Engineer: The target is a CUB domain of rat cubilin: CGGNYTDTDGELLLPPLSGPFSHSRQCVYLITQAQGEQIVINFTHVELESQMGCSHTYIEVGDHDSLLRKICGNETLFPIRSVSNKVWIRLRIDALVQKASFRADYQVA

The starting nanobody is: EVQLVESGGGLVQPGGSLRLSCAASGFEDFDRLNIHWVRRAPGKGEELVARIWIIYGRTYYADSVKGRFTISADISKNTAYLQMNSLRVEDTAVYYCARRVPGAPSNNTPENLDHWGQGTLVTVSS

Structure prediction before any mutation:
């Protein structure tokens, strides 16, 4: 899971996983574009088991040191627009989670 | 069972036009495909010519073909097309279509493309 994405558009995918796992996991997706570009990210599918307060299983979307969005279940998902040309997406999956999957499409704005 | 099959290659004179087809079969969601046209000239490496992410209509063209080639798709026919106009001798190559592996890192290398067709030869000569 995770990877480095440098094309002007692409798909980020976590195929369906079934738990429980022996340890919590993290996946990091890095999107890097030419200087001066911005990135739009659209989560088209998110399946994370319900977690109270987003503390154990979640997706974070960030731009340098800034957190743009934290996603952890039943939120309404709107497109996310970066400020800079670099976006990181961090997925944390708790060891006790039963199901996790997501798909996101990104494009240079 | 999934397949991409190229067709439409041939011999043309410089300045001529040719339309290549990439027919898809067996894919669950044709419109989700990111179809790439890649060419290989004899004794040379592979060059990404054009790509289309069908559902979004987003396209990319190599600088060497911008303004001359147009990529498109017809969802009702499960087919992508490469319209090649103002052809030059340096466009002579075997042309392949392939899809971007879903979720693969985007670095435009052959290892991130799959279901390559057999290729179709385009020869541009007077």
């Amino acid at each position: 899971c995770g990877g480095n994405y440098t094309d002007t558009d692409g798909e980020l995918l976590l195929p369906p996983l079934s738990g429980p796992f022996s340890h919590s996991r993290q996946c990091v997706y890095l999107i890097t574009q030419a200087q001066g570009e911005q990135i739009v990210i659209n989560f088209t599918h998110v399946e994370l088991e319900s977690q109270m307060g987003c503390s154990h299983t979640y997706i974070e979307v960030g731009d340098h040191d800034s957190l743009l969005r934290k996603i952890c279940g039943n939120e309404t998902l709107f497109p996310i627009r970066s400020v800079s040309n670099k976006v990181w997406i961090r997925l944390r999956i708790d060891a006790l989670v039963q199901k996790a999957s997501f798909r996101a499409d990104y494009q240079v704005a | 069972e999934v397949q991409l099959v190229e067709s439409g290659g041939g011999l043309v004179q410089p300045g001529g036009s040719l339309r290549l087809s990439c027919a898809a079969s067996g894919f669950e969601d044709f419109d989700r495909l990111n179809i790439h046209w890649v060419r290989r000239a004899p004794g040379k490496g592979e060059e990404l010519v054009a790509r289309i992410w069908i559902i979004y209509g987003r396209t990319y063209y190599a600088d060497s073909v911008k303004g001359r080639f147009t990529i498109s798709a017809d969802i009702s026919k499960n087919t992508a097309y490469l319209q090649m106009n103002s052809l030059r001798v340096e466009d002579t190559a075997v042309y392949y279509c392939a899809r971007r592996v879903p979720g693969a890192p985007s670095n435009n290398t052959p290892e991130n493309l799959d279901h390559w067709g057999q290729g179709t030869l385009v020869t541009v000569s007077s």

Analyst: All structures and binding effects here are model predictions, so experiments might show something different.

Engineer: In the first trial, can the binder's A104S variant out-bind the starting sequence?

Analyst: Yes, it is predicted to, and it becomes the parent sequence. Like alanine, serine at this CDR3 position only grazes target Y5 and E11. Nearby, binder P105 now rests on target Y5 and binder N107 hydrogen-bonds to the target's T6 backbone, though binder Y56 leaves target Q107. Serine may help indirectly, by settling the loop.

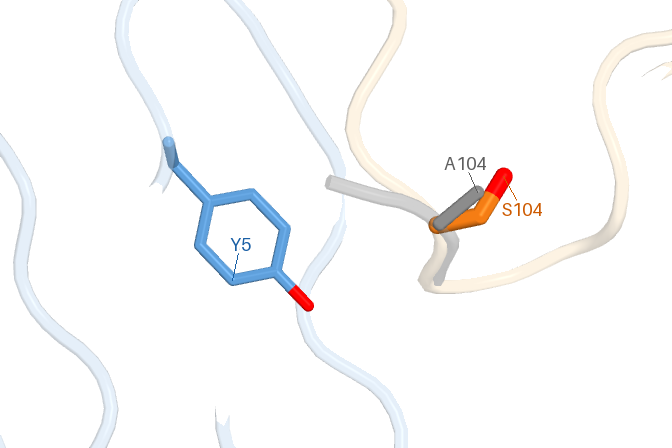
A104S beside target Y5, with the old side chain gray, the new one orange and the target blue. Throughout, dashed lines are the polar contacts of just the one model drawn; the description keeps to bonds found in a majority of the models.

Engineer: How does S106Y change affinity for the target?

Analyst: It is predicted to lower it sharply. This CDR3 serine hydrogen-bonds to target D7, while the variant has no reliable bound arrangement. A bulky ring may be hard to accommodate in this parent sequence.

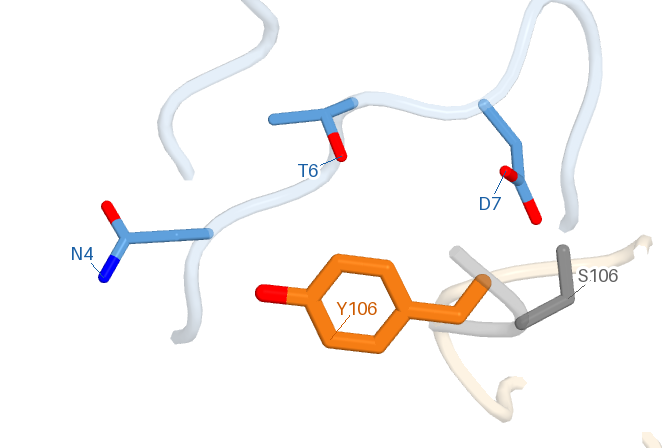
S106Y with target N4, T6 and D7.

Engineer: Weaker or stronger: the binder with G103D?

Analyst: Much weaker, by prediction. The backbone of this CDR3 glycine hydrogen-bonds to target Y5 and E11, and with aspartate no convincing complex forms. A side chain may obstruct that close approach.

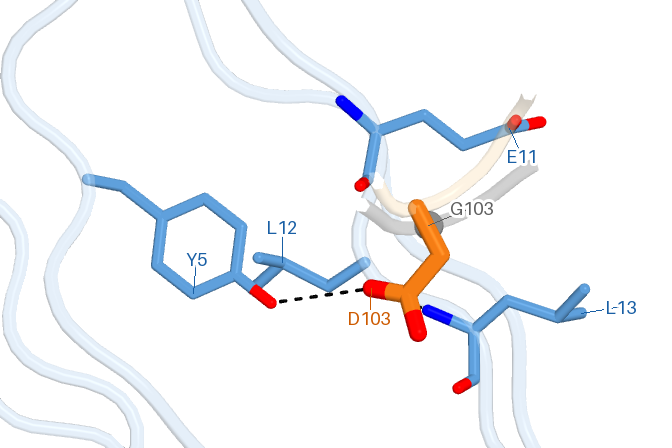
G103D with target Y5, E11, L12 and L13.

Engineer: Can the oppositely charged G103K variant out-bind the parent sequence?

Analyst: No, it is predicted to fall far short, and it cannot be placed with confidence. Since both charges fail, the backbone bonds to target Y5 and E11 probably depend on glycine's smallness or flexibility.

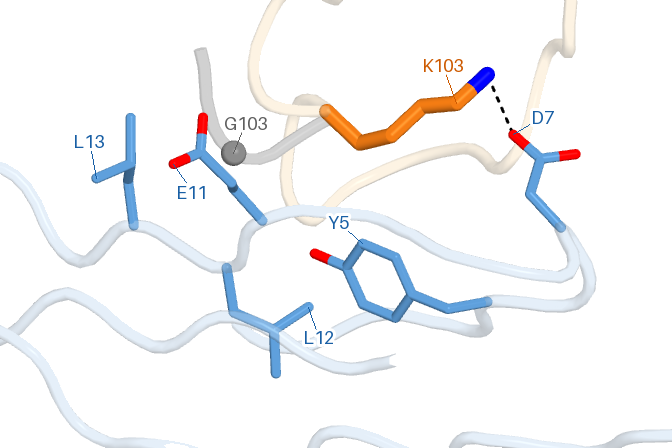
G103K with target Y5, D7, E11, L12 and L13.

Engineer: How do R51N and W53D together change affinity?

Analyst: They are expected to lower it greatly. In CDR2, R51 forms salt bridges with target D7 and D9, while W53 lies across target D9, G10, E11 and D105. The variant has no dependable fit. Losing a positive charge and a broad ring while adding an acid plausibly suits this acidic patch poorly, but neither edit can be singled out.

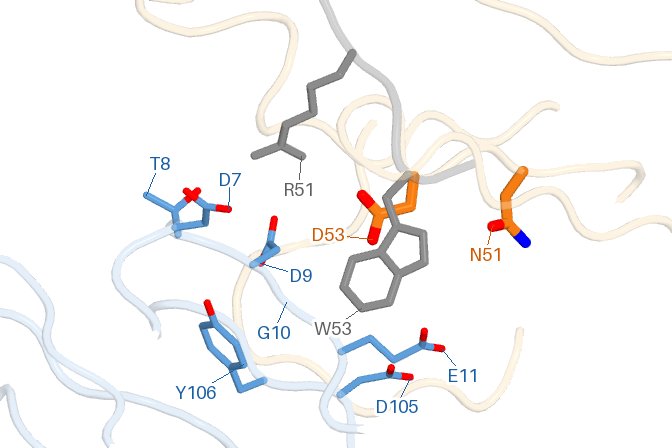
R51N and W53D with target D7 through E11 and D105.

Engineer: Weaker or stronger: the binder with Y56F?

Analyst: Far weaker, as modelled. This CDR2 tyrosine leans on target D105 and hydrogen-bonds to it. Phenylalanine lacks only the hydroxyl, yet leaves the binding mode uncertain, which suggests that bond matters.

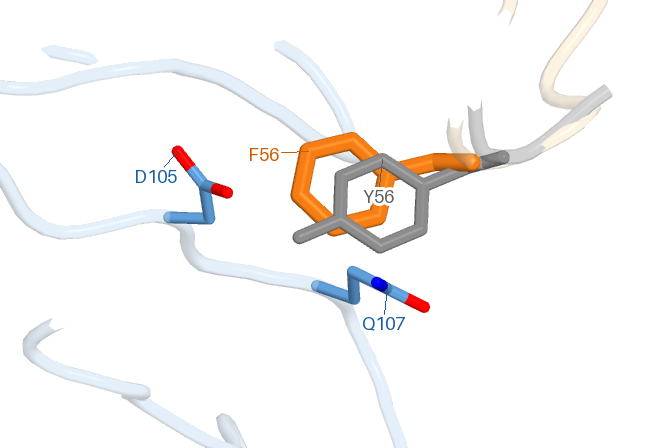
Y56F laid onto the earlier design's pose, with target D105 and Q107.

Engineer: Can the variant with D31S and N107R out-bind the parent sequence?

Analyst: No, the prediction is about a tie, so neither edit is kept. CDR1 position 31 has no lasting contact either way. In CDR3, arginine gives up asparagine's hydrogen bonds to target T6 and only brushes target D7. Other contacts shift, perhaps cancelling out: binder R100 gains a salt bridge to target D7, for instance, while binder P105 slips off target Y5.

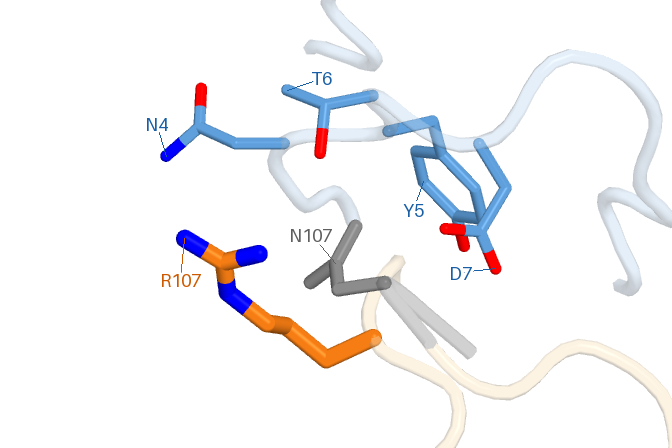
N107R with target N4, Y5, T6 and D7.

Engineer: How does N34F change affinity?

Analyst: It raises predicted affinity greatly, and joins A104S in the parent sequence. The CDR1 asparagine has no stable contact, whereas phenylalanine sits against target D9 and G10. Glycine leaves the target's backbone exposed, which probably suits a flat ring. Binder R51 adds contacts with target T8 and D9, and binder R100 pairs with target D7, although binder R32, S106 and N107 each lose a contact.

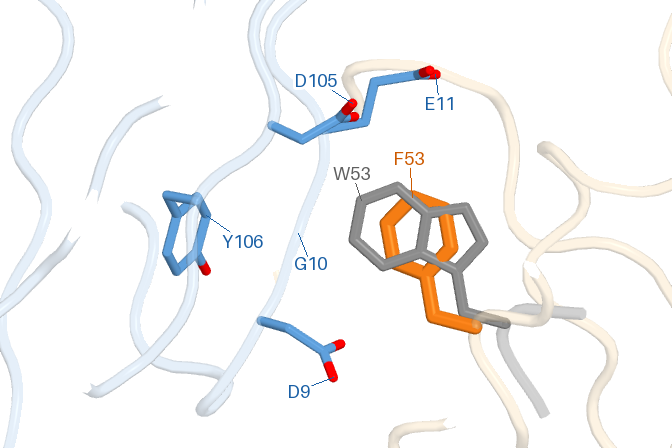
W53F with target D9, G10, E11, D105 and Y106.

Engineer: Weaker or stronger: the binder with W53F and N107T, set against the parent sequence as it stands just before N34F?

Analyst: Much weaker, by prediction. That trial precedes N34F, and neither edit is kept. Binder W53 covers target D9 to E11 and D105, and binder N107 hydrogen-bonds to target T6. With both replaced, no trustworthy complex emerges, and the two effects cannot be separated.

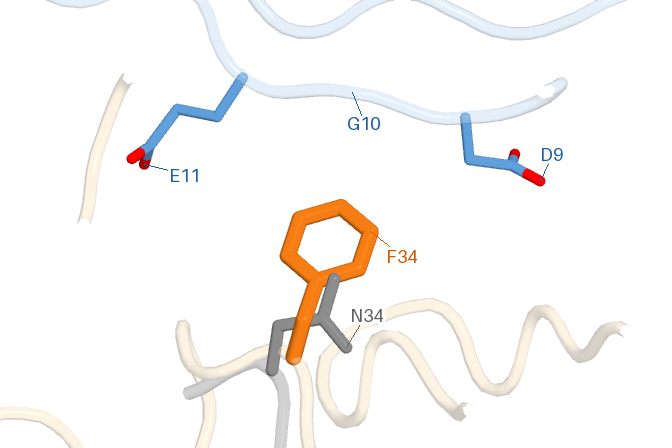
N34F with target D9, G10 and E11.

Engineer: Can the R32K variant out-bind the parent sequence, now carrying A104S and N34F?

Analyst: No, its computed binding falls far short. This CDR1 arginine bridges target E11 and D105, despite the like charge of target R103 nearby. Lysine holds no lasting contact, and binder W53 and Y56 lose some packing. Arginine's broad, forked tip seems necessary to span both acids.

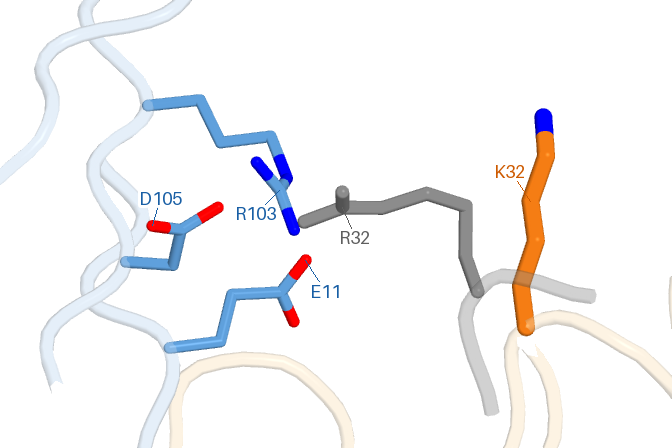
R32K with target E11, R103 and D105.

Engineer: How does R51K change affinity?

Analyst: It is predicted to lower it steeply. Arginine pairs with target D7 and D9, hydrogen-bonds to T8 and lies against D9. Lysine keeps only the D7 salt bridge, so engaging target T8 and D9 appears to matter more than charge alone.

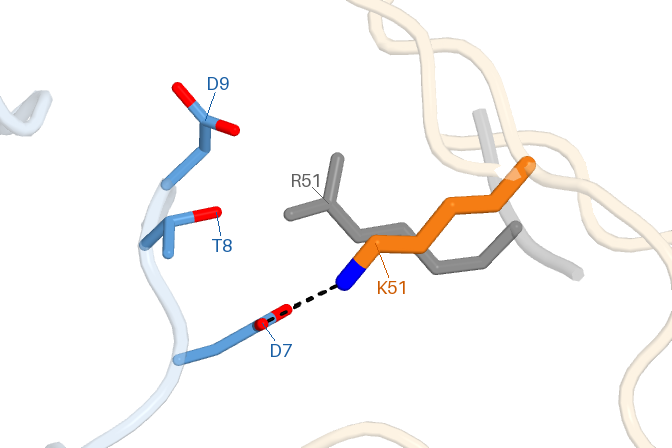
R51K with target D7, T8 and D9.

Engineer: Weaker or stronger: the binder with P105Y?

Analyst: Weaker, as modelled. This CDR3 proline skims target G3, N4 and Y5, while tyrosine presses on G3 and Y5. The closer contact doesn't explain the loss; proline's rigidity may support the loop.

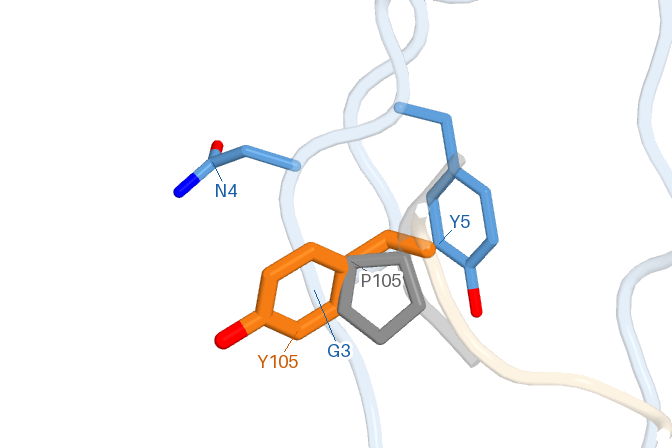
P105Y with target G3, N4 and Y5.

Engineer: Can the variant with P102Y and N107D out-bind the parent sequence?

Analyst: No, it is expected to fall far short. In CDR3, P102 only lightly meets target E11 and L13, and N107 target T6, yet the variant finds no reliable placement. A changed loop shape or extra acid near an acidic surface could be responsible.

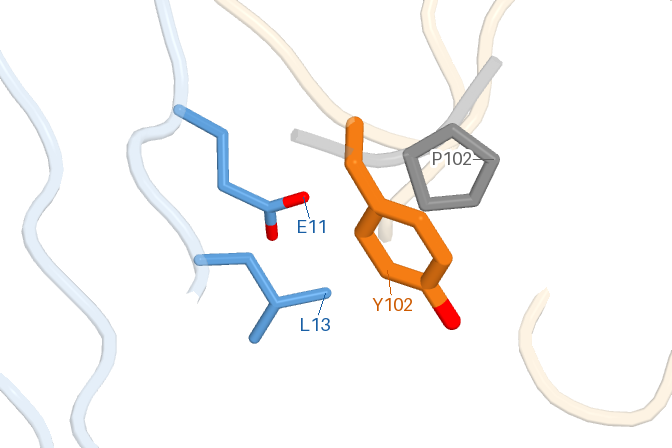
P102Y laid onto the earlier design's pose, with target E11 and L13.

Engineer: How does W53F alone change affinity?

Analyst: It lowers predicted affinity greatly. Tryptophan covers target D9, G10 and D105, and with phenylalanine the complex becomes uncertain. The smaller ring probably cannot span that surface.

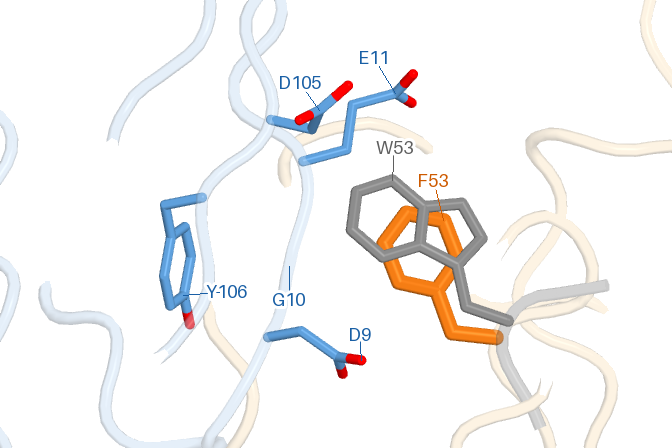
W53F with target D9, G10, E11 and D105.

Engineer: Weaker or stronger: the binder with S106I?

Analyst: Far weaker, by prediction. Serine here makes backbone-to-backbone hydrogen bonds with target T6 and D7, plus a hydrogen bond to the target's own Y106. Isoleucine yields no credible fit, perhaps because branching next to the backbone disturbs that pairing.

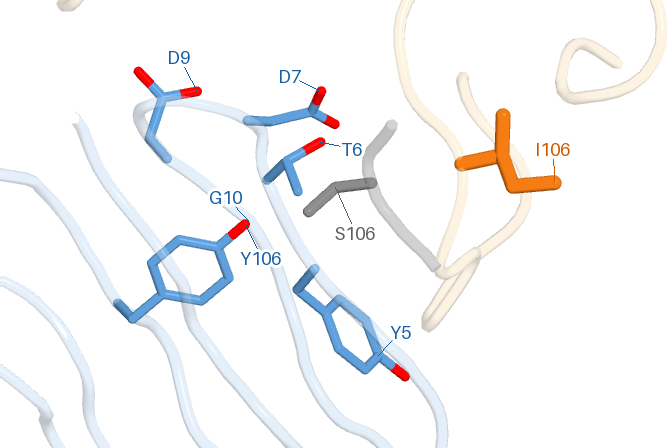
S106I with target T6, D7 and Y106.

Engineer: Can the P102N variant out-bind the parent sequence?

Analyst: No, its modelled binding falls far short, with no well-defined complex. Proline's faint contacts with target E11 and L13 don't account for that. Its ring may hold the neighbouring binder G103 in position.

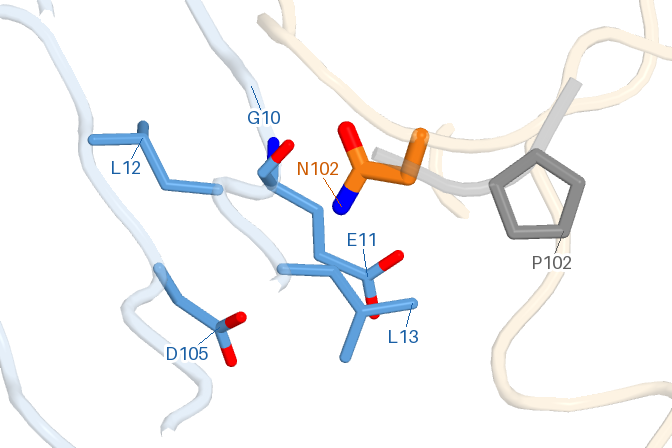
P102N laid onto the earlier design's pose, with target G10 through L13 and D105.

Engineer: How does R100A change affinity?

Analyst: It is expected to lower it sharply. This CDR3 arginine forms a salt bridge with target D7 and hydrogen-bonds to the target's D9 backbone. Alanine does neither, and binder F34 and R51 also lose contacts around target D9, so arginine may brace the whole cluster.

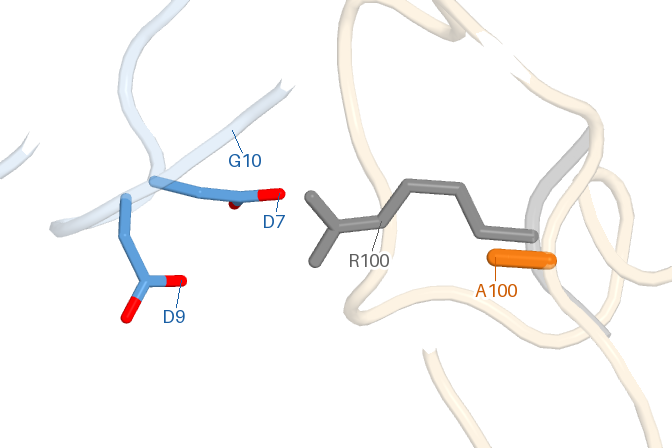
R100A with target D7, D9 and G10.

Engineer: Weaker or stronger: the binder with R51Y and S106Y?

Analyst: Stronger, by prediction, and both edits enter the parent sequence. Binder Y51 gives up arginine's salt bridges but hydrogen-bonds to target T8 and to D9's side chain and backbone, still resting on D9. Binder Y106 keeps only a backbone bond to target D7, while binder R100 and N107 gain contacts. S106Y alone fares badly on the earlier parent sequence, so context seems to matter, but neither edit is isolated here.

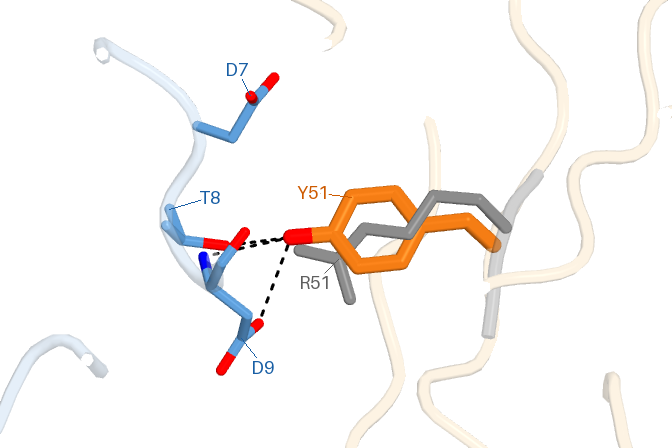
R51Y with target D7, T8 and D9.

Engineer: Can a W53F variant out-bind this parent sequence?

Analyst: No, it is predicted to fall far short. Phenylalanine retains contact with target D105 but loses D9 and G10, supporting the idea that tryptophan's breadth matters.

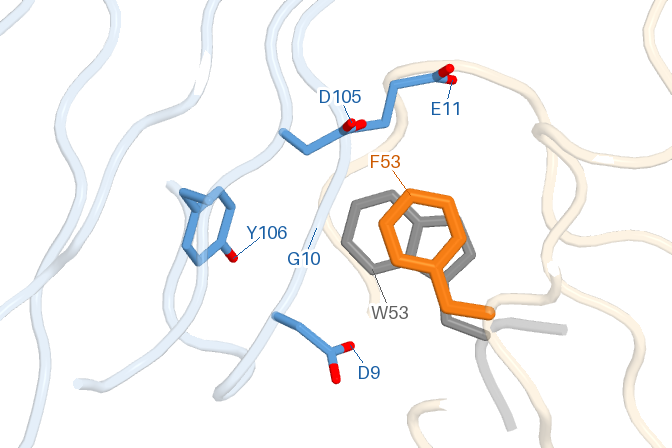
W53F with target D9, G10, E11 and D105.

Engineer: Which design is best overall?

Analyst: The one with N34F, R51Y, A104S and S106Y, predicted to bind far better than the start: EVQLVESGGGLVQPGGSLRLSCAASGFEDFDRLFIHWVRRAPGKGEELVAYIWIIYGRTYYADSVKGRFTISADISKNTAYLQMNSLRVEDTAVYYCARRVPGSPYNNTPENLDHWGQGTLVTVSS

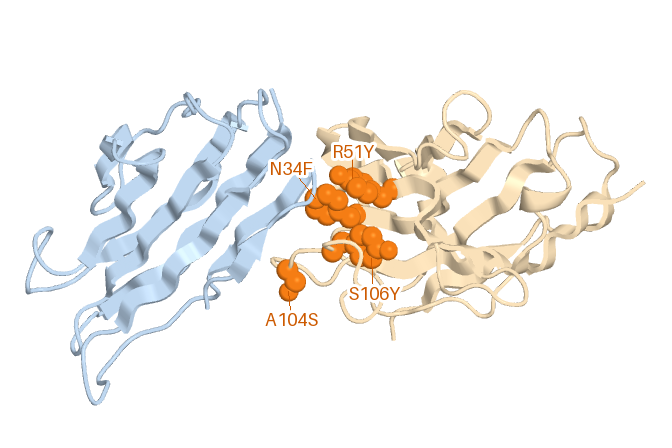
The whole final complex, with the target pale blue, the binder pale orange and side chains that differ from the start as orange spheres.

Engineer: What does this target want from a binder?

Analyst: The predictions favor aromatic rings over target D9 and G10, supplied by binder F34 and W53, surrounded by partners for the target's acids. Those are binder R32 for target E11 and D105, binder R100 for target D7, and the hydroxyl of binder Y56 for target D105. Binder R58 also pairs with target D9, though no trial varies it. Binder position 51 does best engaging target T8 and D9, as tyrosine does in combination with S106Y.

In CDR3, they favor glycine at 103, serine at 104 and prolines at 102 and 105, probably to keep the backbone placed for hydrogen bonding. They disfavor charged side chains at binder position 103, isoleucine at 106 and alanine at 100, along with several conservative-looking swaps: lysine at 32 or 51, and phenylalanine at 53 or 56.